An antibody Fv against a bacterial nucleotidyl transferase domain protein

The target is a polymerase nucleotidyl transferase domain-containing protein from Verrucomicrobiota; its sequence here may be one domain of it: MQLKDHIPVAYARRLAHSIGRYLKDRYGATKVLLFGSLTLGAYNPDFSDIDVYFEGVREELVASAMADCRRNFGERDSMGRKRIDYVQAEHLAPEQRDRISKVGEEI

The binder is an antibody Fv, heavy chain (H:) and light chain (L:), numbered sequentially along each chain: VH: QVQLLQSGAELVRPGSSVKISCKASGYTFTSYSIHWVKQRPGQGLEWIGQINPSDGDTHYNGNFRDKATLTADKSSSTAYMHLSSLTSEDSAVYFCARIRVSHRSRSYWGQGTLVTVSA VL: DIQMTQSPASLSVSVGETVTITCRASENINNIVIWYQQKQGKSPQLLVYAALMLADGVPSRFSGSGSGTQYSLKINSLQSEDFGSYYCQHLSKPPYTFGAGTKLEIK

In silico complex, binder last:
């Protein structure tokens, strides 16, 4: 799936919720958060990416989950720019996980 | 690895002009706008303008509209800033930057180009 | 054009102290604010985006806050590596102006 060059707030949020449902249902994610500019009301599509945090996918399945998410929901727009930032909780320092959890929105 | 490499320092006389280059590597040049920023010695940062390399579209700070002209060459992945009618007020370090904000910062800055305008 | 009024212009402080730097925008910028740190002779480095989101690797002693037209960067328990200059910038609409900067010096 190819993303548009311009990704307005409503589309970005709808896409994020689809990703969250997919990771939970298909890959057993225990927590998926939208965070960053979108959840803080500070999204500008000219500068901002979609930040998605996920937790609880078995490590041996993560590569498949990311490949499936990129295929089903996209990652790059038509200009080749990465527009979705998939952040795996298990690769973050505990301090970073806590920080994202305080501002993140369950999806 | 993303890099913005700027041309070397310039020592020029008042009334002349200078053209600073910013060569991009490690990414698709036409995918991101290039921003230009001025910093006089011991002073703060000042936004000059931006250029979209894909179509050449520009936006300028009004303070620089008659001073700076931004261009981009797709074939060499290089952005340029032309400064005209130089005065001592134009003596500064000039940066190019690709600005993108997310958890993993994807913003990159050139090393800066010192321009000295001296009689 | 949106103007960013940053204060104070300079601070002379000791290691271990707490510092607050402020930026006021001439109009509502909807949290589309970033904070930079610049070491002498170096390019600016991103600290905070979306008014309060720390970039990856930024220590937790840094925090951003604010909304509307008033924004702040707080540094708790200053370390020797925190001395340098700090700038706010809005990314709401062109021109993307900076605050005048705050020079943070050792007392």
């Amino acid at each position: 799936m190819q993303l548009k060059d311009h990704i307005p707030v409503a589309y970005a949020r709808r896409l994020a919720h689809s990703i969250g449902r997919y990771l939970k249902d298909r890959y057993g994610a225990t927590k998926v958060l939208l965070f960053g500019s979108l959840t803080l009301g500070a999204y500008n599509p000219d500068f901002s990416d979609i930040d998605v945090y996920f937790e609880g996918v078995r490590e041996e399945l993560v590569a498949s989950a990311m490949a499936d998410c990129r295929r089903n929901f996209g990652e790059r727009d038509s200009m080749g720019r990465k527009r979705i930032d998939y952040v795996q909780a298990e690769h973050l320092a505990p301090e970073q996980r806590d920080r994202i959890s305080k501002v993140g929105e369950e999806i | 690895q993303v890099q913005l490499l700027q041309s070397g320092a310039e020592l020029v006389r008042p009334g002349s002009s200078v053209k600073i280059s910013c060569k991009a590597s490690g990414y698709t040049f036409t995918s991101y706008s290039i921003h230009w920023v001025k910093q006089r010695p011991g002073q703060g940062l000042e936004w000059i303008g931006q250029i979209n390399p894909s179509d050449g579209d520009t936006h300028y700070n009004g303070n620089f509209r008659d001073k700076a002209t931004l261009t981009a060459d797709k074939s060499s992945s290089t952005a340029y800033m032309h400064l005209s009618s130089l005065t001592s007020e134009d003596s500064a370090v000039y940066f190019c930057a690709r600005i993108r904000v997310s958890h993993r910062s994807r913003s990159y800055w050139g090393q800066g180009t010192l321009v000295t305008v001296s009689a | 054009d949106i103007q960013m009024t940053q204060s104070p212009a300079s601070l002379s402080v000791s290691v271990g102290e707490t510092v607050t730097i402020t930026c006021r925008a001439s109009e509502n910028i909807n949290n589309i604010v970033i904070w930079y740190q610049q070491k002498q002779g170096k390019s600016p480095q991103l600290l905070v985006y979306a008014a309060l989101m720390l970039a990856d690797g930024v220590p937790s002693r840094f925090s951003g806050s604010g909304s509307g037209t008033q924004y702040s960067l707080k540094i708790n328990s200053l370390q020797s590596e925190d001395f340098g200059s700090y700038y706010c910038q809005h990314l709401s609409k062109p021109p993307y102006t900076f605050g005048a900067g705050t020079k943070l010096e050792i007392k």

Every structure here is modelled, and every verdict on binding comes from a computed score of the interface, not from an experiment.

The first design carries one substitution, L:Y96K. This form of the binder is predicted to grip the target far less tightly than the starting design, which is our first template. In the template, L:Tyr96, in CDR-L3, packs against the target's Phe47. With lysine there, the model finds no dependable placement. A likely reason is that lysine brings a charge to a greasy, aromatic contact. Only substitutions predicted to improve on the template are kept, so tyrosine stays.

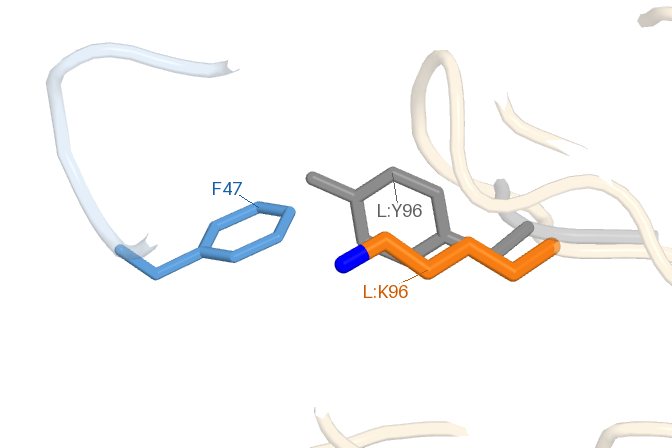
Close-up of L:Y96K, with the old side chain in gray, the new one in orange and the target's Phe47 in blue. These views use one predicted model apiece and draw its polar contacts as dashes; the text counts only contacts that most of the models share.

Now H:R100T, in CDR-H3. It is expected to weaken binding greatly. The template's H:Arg100 forms a salt bridge with the target's Asp49, hydrogen-bonds through its side chain to the backbone of Asp46 and Ser48, and packs on Phe47, despite the target's Arg81 and Arg83 nearby. No trustworthy pose emerges for the threonine form. Threonine is short and uncharged, so it cannot replace that salt bridge, which probably matters here. The template is unchanged.

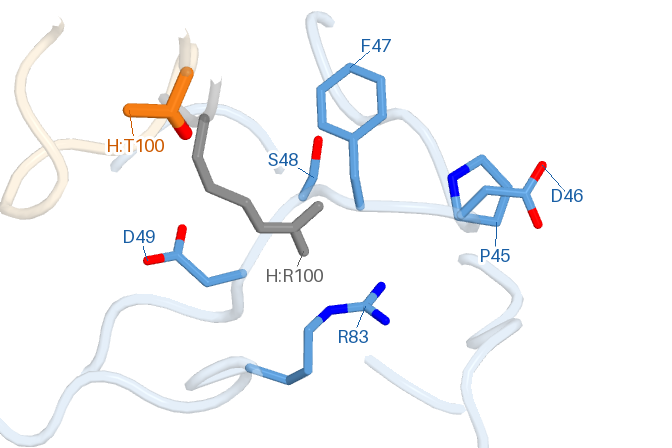
Close-up of H:R100T with the target's Pro45, Asp46, Phe47, Ser48, Asp49 and Arg83.

The next design pairs H:S33K, in CDR-H1, with L:L54E, in CDR-L2. The short version: likely better binding. H:Ser33 had no steady contact; H:Lys33 forms a salt bridge with the target's Asp46. L:Leu54 packed on the target's Arg99; L:Glu54 still does, and adds a salt bridge. H:Tyr32 also gains a side-chain hydrogen bond to the backbone of Lys82, while L:Met53 loses its packing on Leu40 and Val103. Opposite charges now meet at two places, a plausible source of the gain, though the pair was never split. Both substitutions join the template.

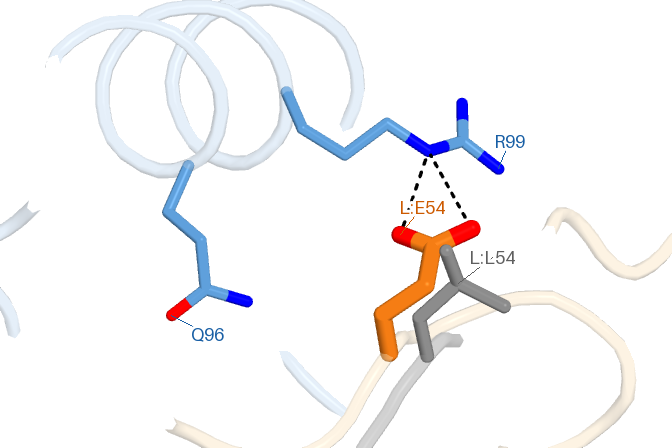
Close-up of L:L54E with the target's Gln96 and Arg99.

L:I32N, in CDR-L1, comes next, and it is likely on par with the running best. L:Ile32 packs on the target's Ala42, and so does the asparagine. L:Met53 regains its packing on Val103. Ala42 is small and offers little surface, which may be why the swap matters little. The isoleucine stays.

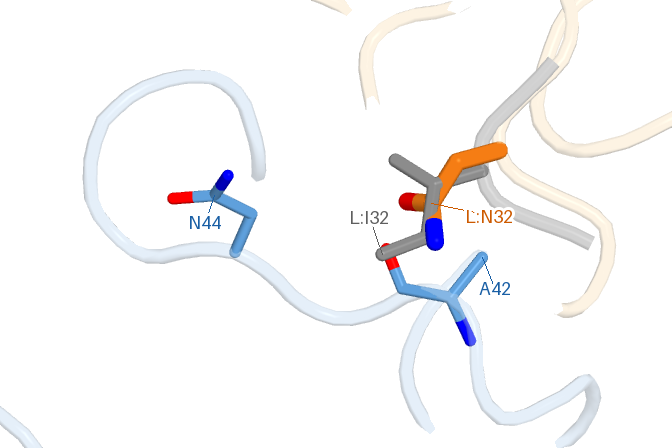
Close-up of L:I32N with the target's Ala42 and Asn44.

Take H:Y32Q together with L:A55G. It seems that this variant binds the target less strongly than the template. H:Gln32 still packs on Arg81, but the side-chain hydrogen bond from H:Tyr32 to the backbone of Lys82 is gone. L:Ala55 gave a backbone hydrogen bond to Gln96; L:Gly55 has no steady contact. H:Ser31 also loses its bond to the backbone of Met79, and H:Val101 its backbone pairing with Asp49. Fewer polar contacts fit the result, but we can't say which substitution is responsible. Neither is kept.

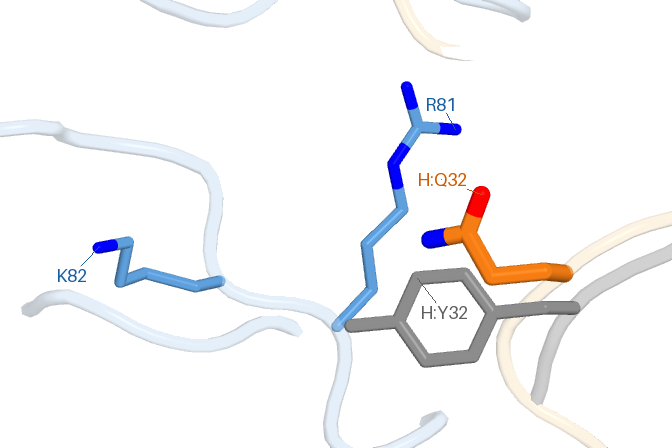
Close-up of H:Y32Q with the target's Arg81 and Lys82.

Two CDR-L3 substitutions follow, L:L91R and L:Y96D. This form is predicted to grip the target far less tightly. In the template, both side chains pack on Phe47, and the backbone of L:Leu91 hydrogen-bonds to Asn44. The model gives no reliable pose for the variant. Putting two charged groups against one aromatic residue is a probable cause, and the template keeps its leucine and tyrosine.

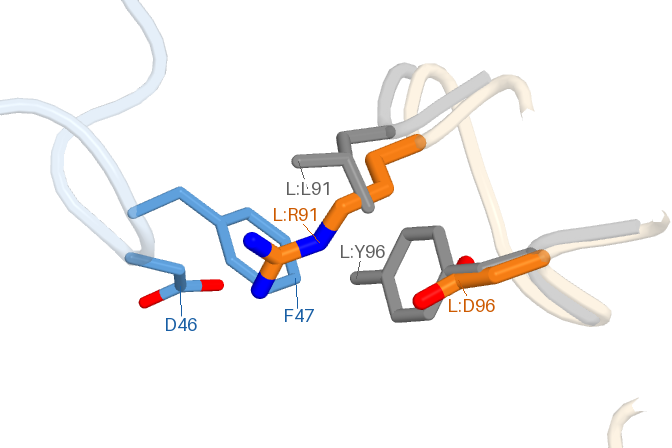
Close-up of L:L91R and L:Y96D, laid onto the earlier design's pose, with the target's Asp46 and Phe47.

H:S102N and L:L91W come as a pair, and they are expected to weaken binding severely. H:Ser102, in CDR-H3, packs on the target's Asp49, and L:Leu91 sits on Phe47. Both replacements are bulkier, so crowding is possible, but without a dependable pose the contacts can't confirm it or separate the two. Both are dropped.

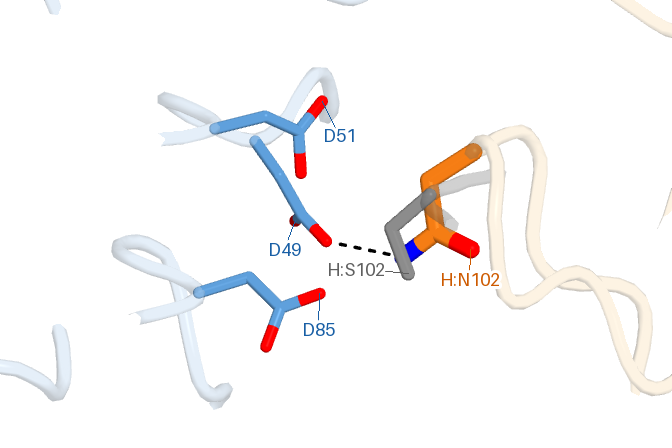
Close-up of H:S102N with the target's Asp49, Asp51 and Asp85.

Here is H:H103F, a single substitution in CDR-H3. The short version: likely better binding. H:His103 packs on the target's Phe35 and Val87, with backbone hydrogen bonds to Asp51 and Asp85. H:Phe103 keeps the packing and extends it to Leu92, Gln96 and Ile100. The costs are its backbone bond to Asp85 and the salt bridge between H:Arg104 and Asp85. A nonpolar aromatic ring probably suits this largely greasy patch better than histidine does. Phenylalanine goes into the template.

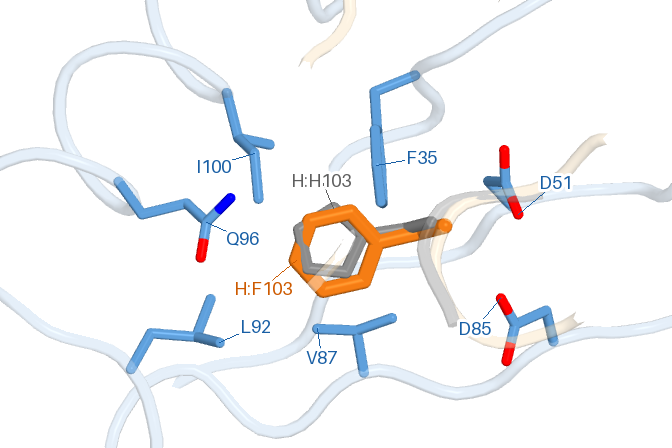
Close-up of H:H103F with the target's Phe35, Asp51, Asp85, Val87, Leu92, Gln96 and Ile100.

H:D57K, in CDR-H2, reverses a charge, and the result is likely on par with the running best. Neither the aspartate nor the lysine has a steady contact with the target, so a small effect is no surprise. The aspartate remains.

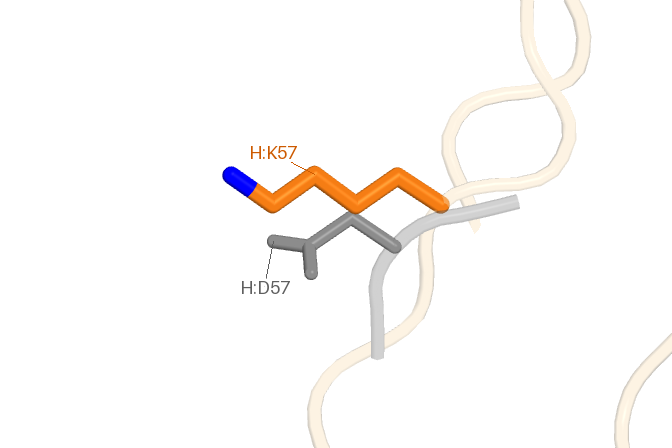
Close-up of H:D57K, where no target residue is close enough to be drawn.

H:R100N comes with H:R104F. It seems that this variant binds the target far less strongly than the template. H:Arg100 makes the contacts with Asp46, Phe47, Ser48 and Asp49 described earlier; H:Arg104 packs on Asp85 and hydrogen-bonds to it through its backbone. The variant has no dependable pose. Asparagine, like threonine before it, lacks the positive charge facing Asp49, which may be enough to explain the drop. The part played by H:R104F stays unknown, and both arginines stay.

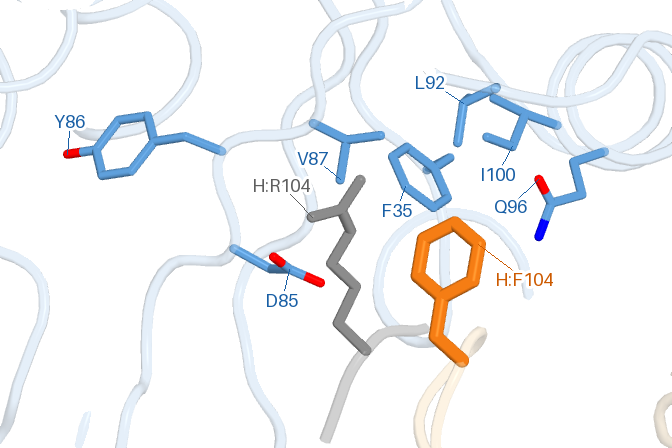
Close-up of H:R104F with the target's Phe35, Asp85, Tyr86, Val87, Leu92, Gln96 and Ile100.

In the next design, H:S54R, in CDR-H2, joins L:Y96D. The form is predicted to grip the target far less tightly. This time there is a pose to read. H:Ser54 only grazed the target's Met79, and H:Arg54 packs on it. But L:Asp96 has lost Phe47, as have H:His35 and H:Ile99, and H:Lys33 has lost its salt bridge with Asp46. H:Arg100 does gain a bond to the backbone of Lys82. Aspartate's charge is a poor match for Phe47, a likely part of the trouble. The template stands.

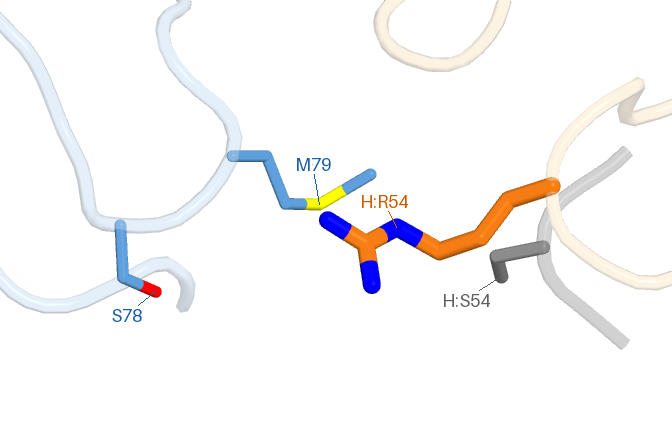
Close-up of H:S54R with the target's Ser78 and Met79.

L:Y49T, in the framework, and L:D56Y, in CDR-L2, are expected to weaken binding. L:Tyr49 packs on the target's Gly36 and hydrogen-bonds to Asp51; L:Thr49 has no steady contact, probably because it is too short. L:Asp56 merely brushed Leu92 and Gln96, while L:Tyr56 packs on Leu92. H:Arg104 regains its salt bridge with Asp85, but H:Phe103 loses its backbone bond to Asp51. The effects can't be separated, and neither substitution is carried on.

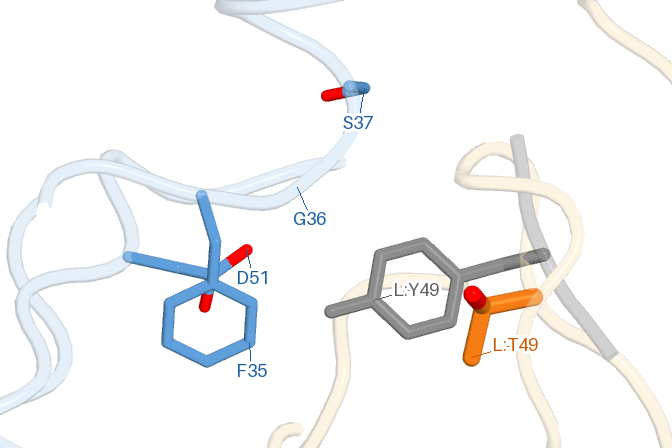
Close-up of L:Y49T with the target's Phe35, Gly36, Ser37 and Asp51.

Then H:S54Y with H:S102R. The short version: likely much worse binding. H:Ser54 makes only slight contact with Met79. H:Ser102 packs on Asp49 and hydrogen-bonds to it. Arginine's charge would seem to suit Asp49, so charge alone doesn't explain the loss; its size might. No reliable pose settles the matter, and both serines stay.

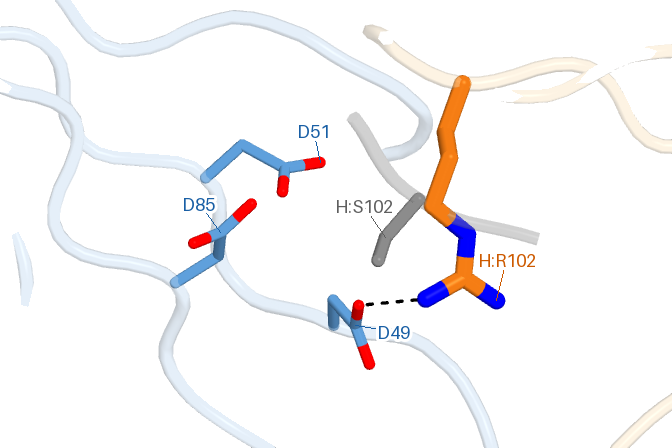
Close-up of H:S102R with the target's Asp49, Asp51 and Asp85.

H:S102G and L:Y96L together are likely on par with the running best. H:Gly102 gives up the serine's hydrogen bond and only skims Asp49, Asp51 and Asp85. L:Leu96 still packs on Phe47, as a nonpolar side chain can. H:Phe103 regains its backbone bond to Asp85. With no clear gain, the template keeps its serine and tyrosine.

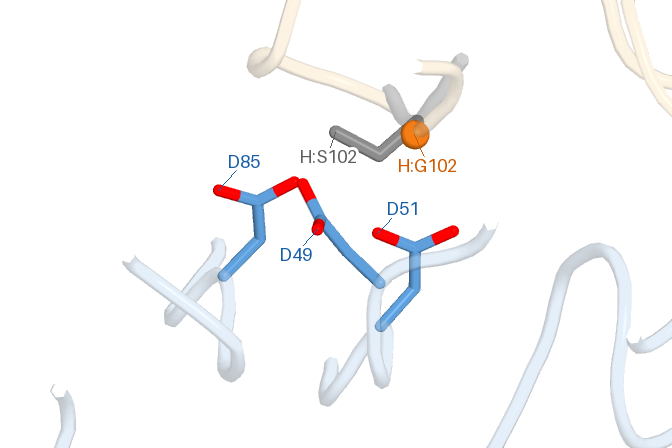
Close-up of H:S102G with the target's Asp49, Asp51 and Asp85.

L:Y49R and L:E54A arrive together, and it seems that this variant binds the target far less strongly than the template. L:Tyr49 touches Gly36 and Asp51, and L:Glu54 holds its salt bridge with Arg99. Alanine cannot make that salt bridge, a plausible part of the loss, but there is no dependable pose and the two are not separated. Neither is kept.

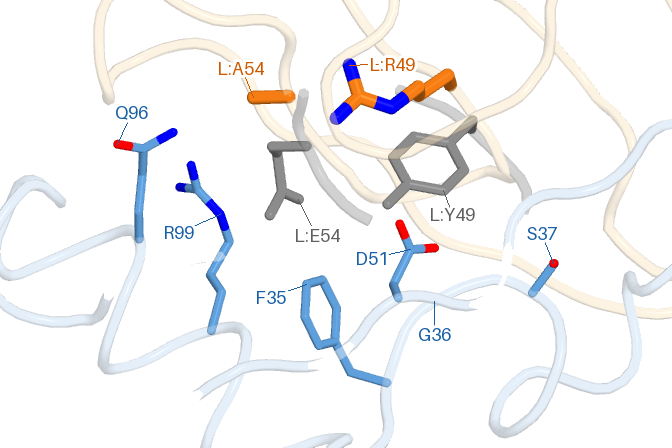
Close-up of L:Y49R and L:E54A with the target's Phe35, Gly36, Ser37, Asp51, Gln96 and Arg99.

H:S54T is paired with H:R100L, and the binder is predicted to grip the target far less tightly. Again no trustworthy pose appears. Leucine is nonpolar and could still meet Phe47, but it can't form a salt bridge with Asp49, the likeliest problem. H:S54T is not isolated. The template holds.

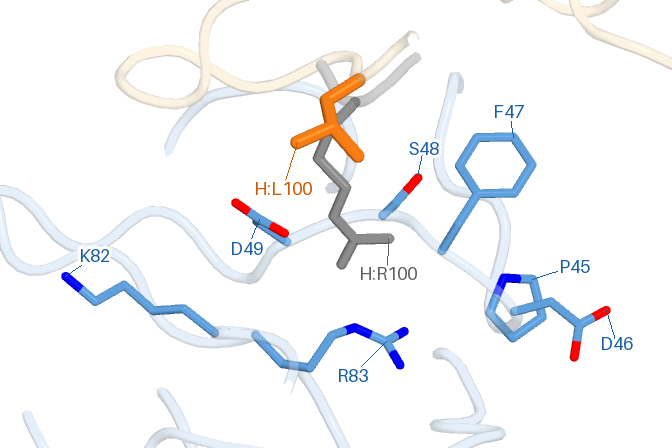
Close-up of H:R100L with the target's Pro45, Asp46, Phe47, Ser48, Asp49, Lys82 and Arg83.

H:I99V, in CDR-H3, with L:I32M, in CDR-L1, is expected to improve binding. H:Val99 still packs on Phe47, and L:Met32 still packs on Ala42. Elsewhere, H:Ser31 packs on Gly80, H:Arg100 bonds to the backbone of Lys82 and is no longer close to Arg83, and H:Phe103 regains its backbone bond to Asp85. L:Leu91 loses its backbone bond to Asn44. The substituted positions themselves hardly change their contacts, so the source of the gain is unclear. Both enter the template.

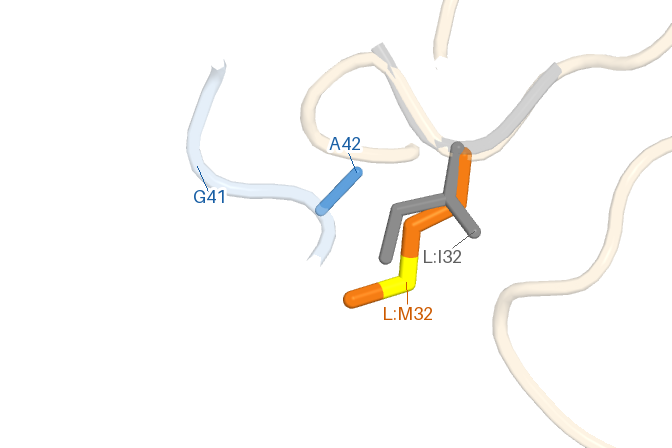
Close-up of L:I32M with the target's Gly41 and Ala42.

H:S102E is combined with L:Y96V. The short version: likely much worse binding. H:Glu102 still packs on Asp49, but its negative charge lies close to Asp49 and Asp85, where repulsion is likely. L:Val96 hardly reaches Phe47, and H:Phe103 loses its backbone bonds to Asp51 and Asp85. The two substitutions can't be told apart, and neither is kept.

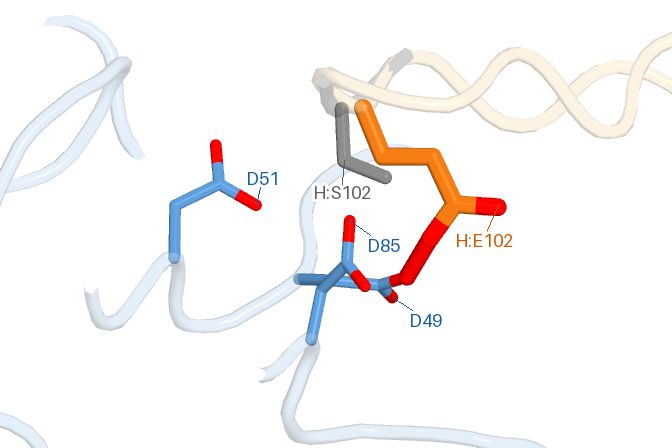
Close-up of H:S102E with the target's Asp49, Asp51 and Asp85.

So the best design overall is the one with H:S33K, H:I99V, H:H103F, L:I32M and L:L54E, predicted to bind far better than the starting design: VH: QVQLLQSGAELVRPGSSVKISCKASGYTFTSYKIHWVKQRPGQGLEWIGQINPSDGDTHYNGNFRDKATLTADKSSSTAYMHLSSLTSEDSAVYFCARVRVSFRSRSYWGQGTLVTVSA VL: DIQMTQSPASLSVSVGETVTITCRASENINNMVIWYQQKQGKSPQLLVYAALMEADGVPSRFSGSGSGTQYSLKINSLQSEDFGSYYCQHLSKPPYTFGAGTKLEIK

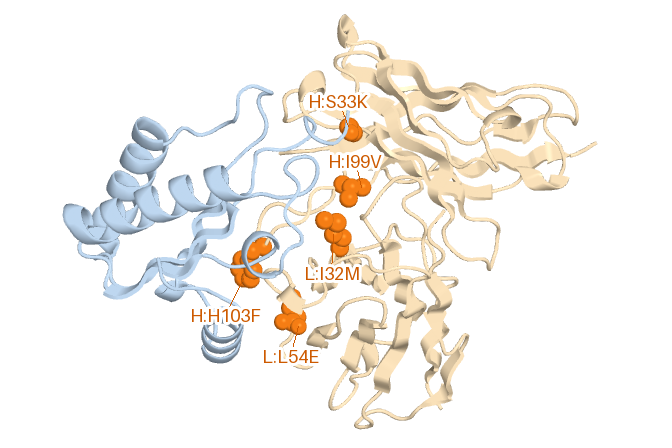
The whole final complex, target in pale blue and binder in pale orange, with the side chains that differ from the start as orange spheres.

What does this target want from a binder? The predictions favor, first, an arginine at H:100, facing Asp49 and the backbone around Phe47. Threonine alone did badly there, and asparagine and leucine did badly in pairs. They favor a large nonpolar aromatic at H:103, against Phe35, Val87, Leu92 and Ile100. At L:96 they favor a side chain that covers Phe47: tyrosine, perhaps leucine, but not lysine, and probably not aspartate. Valine's case is unresolved.

Matching charges look useful too: lysine at H:33 for Asp46, and glutamate at L:54 for Arg99, though these were gained together. At H:102, beside Asp49, serine works and glycine seems tolerated; asparagine, arginine and glutamate all came with large predicted losses, always alongside another substitution. Tyrosine at L:49 and leucine at L:91 look worth keeping, with the same doubt. L:32 is forgiving, and H:57, which touches nothing, mattered little. H:54 remains open, since it never changed alone. Above all, the predictions advise against putting a charge on Phe47 or giving up the positive charge that meets Asp49.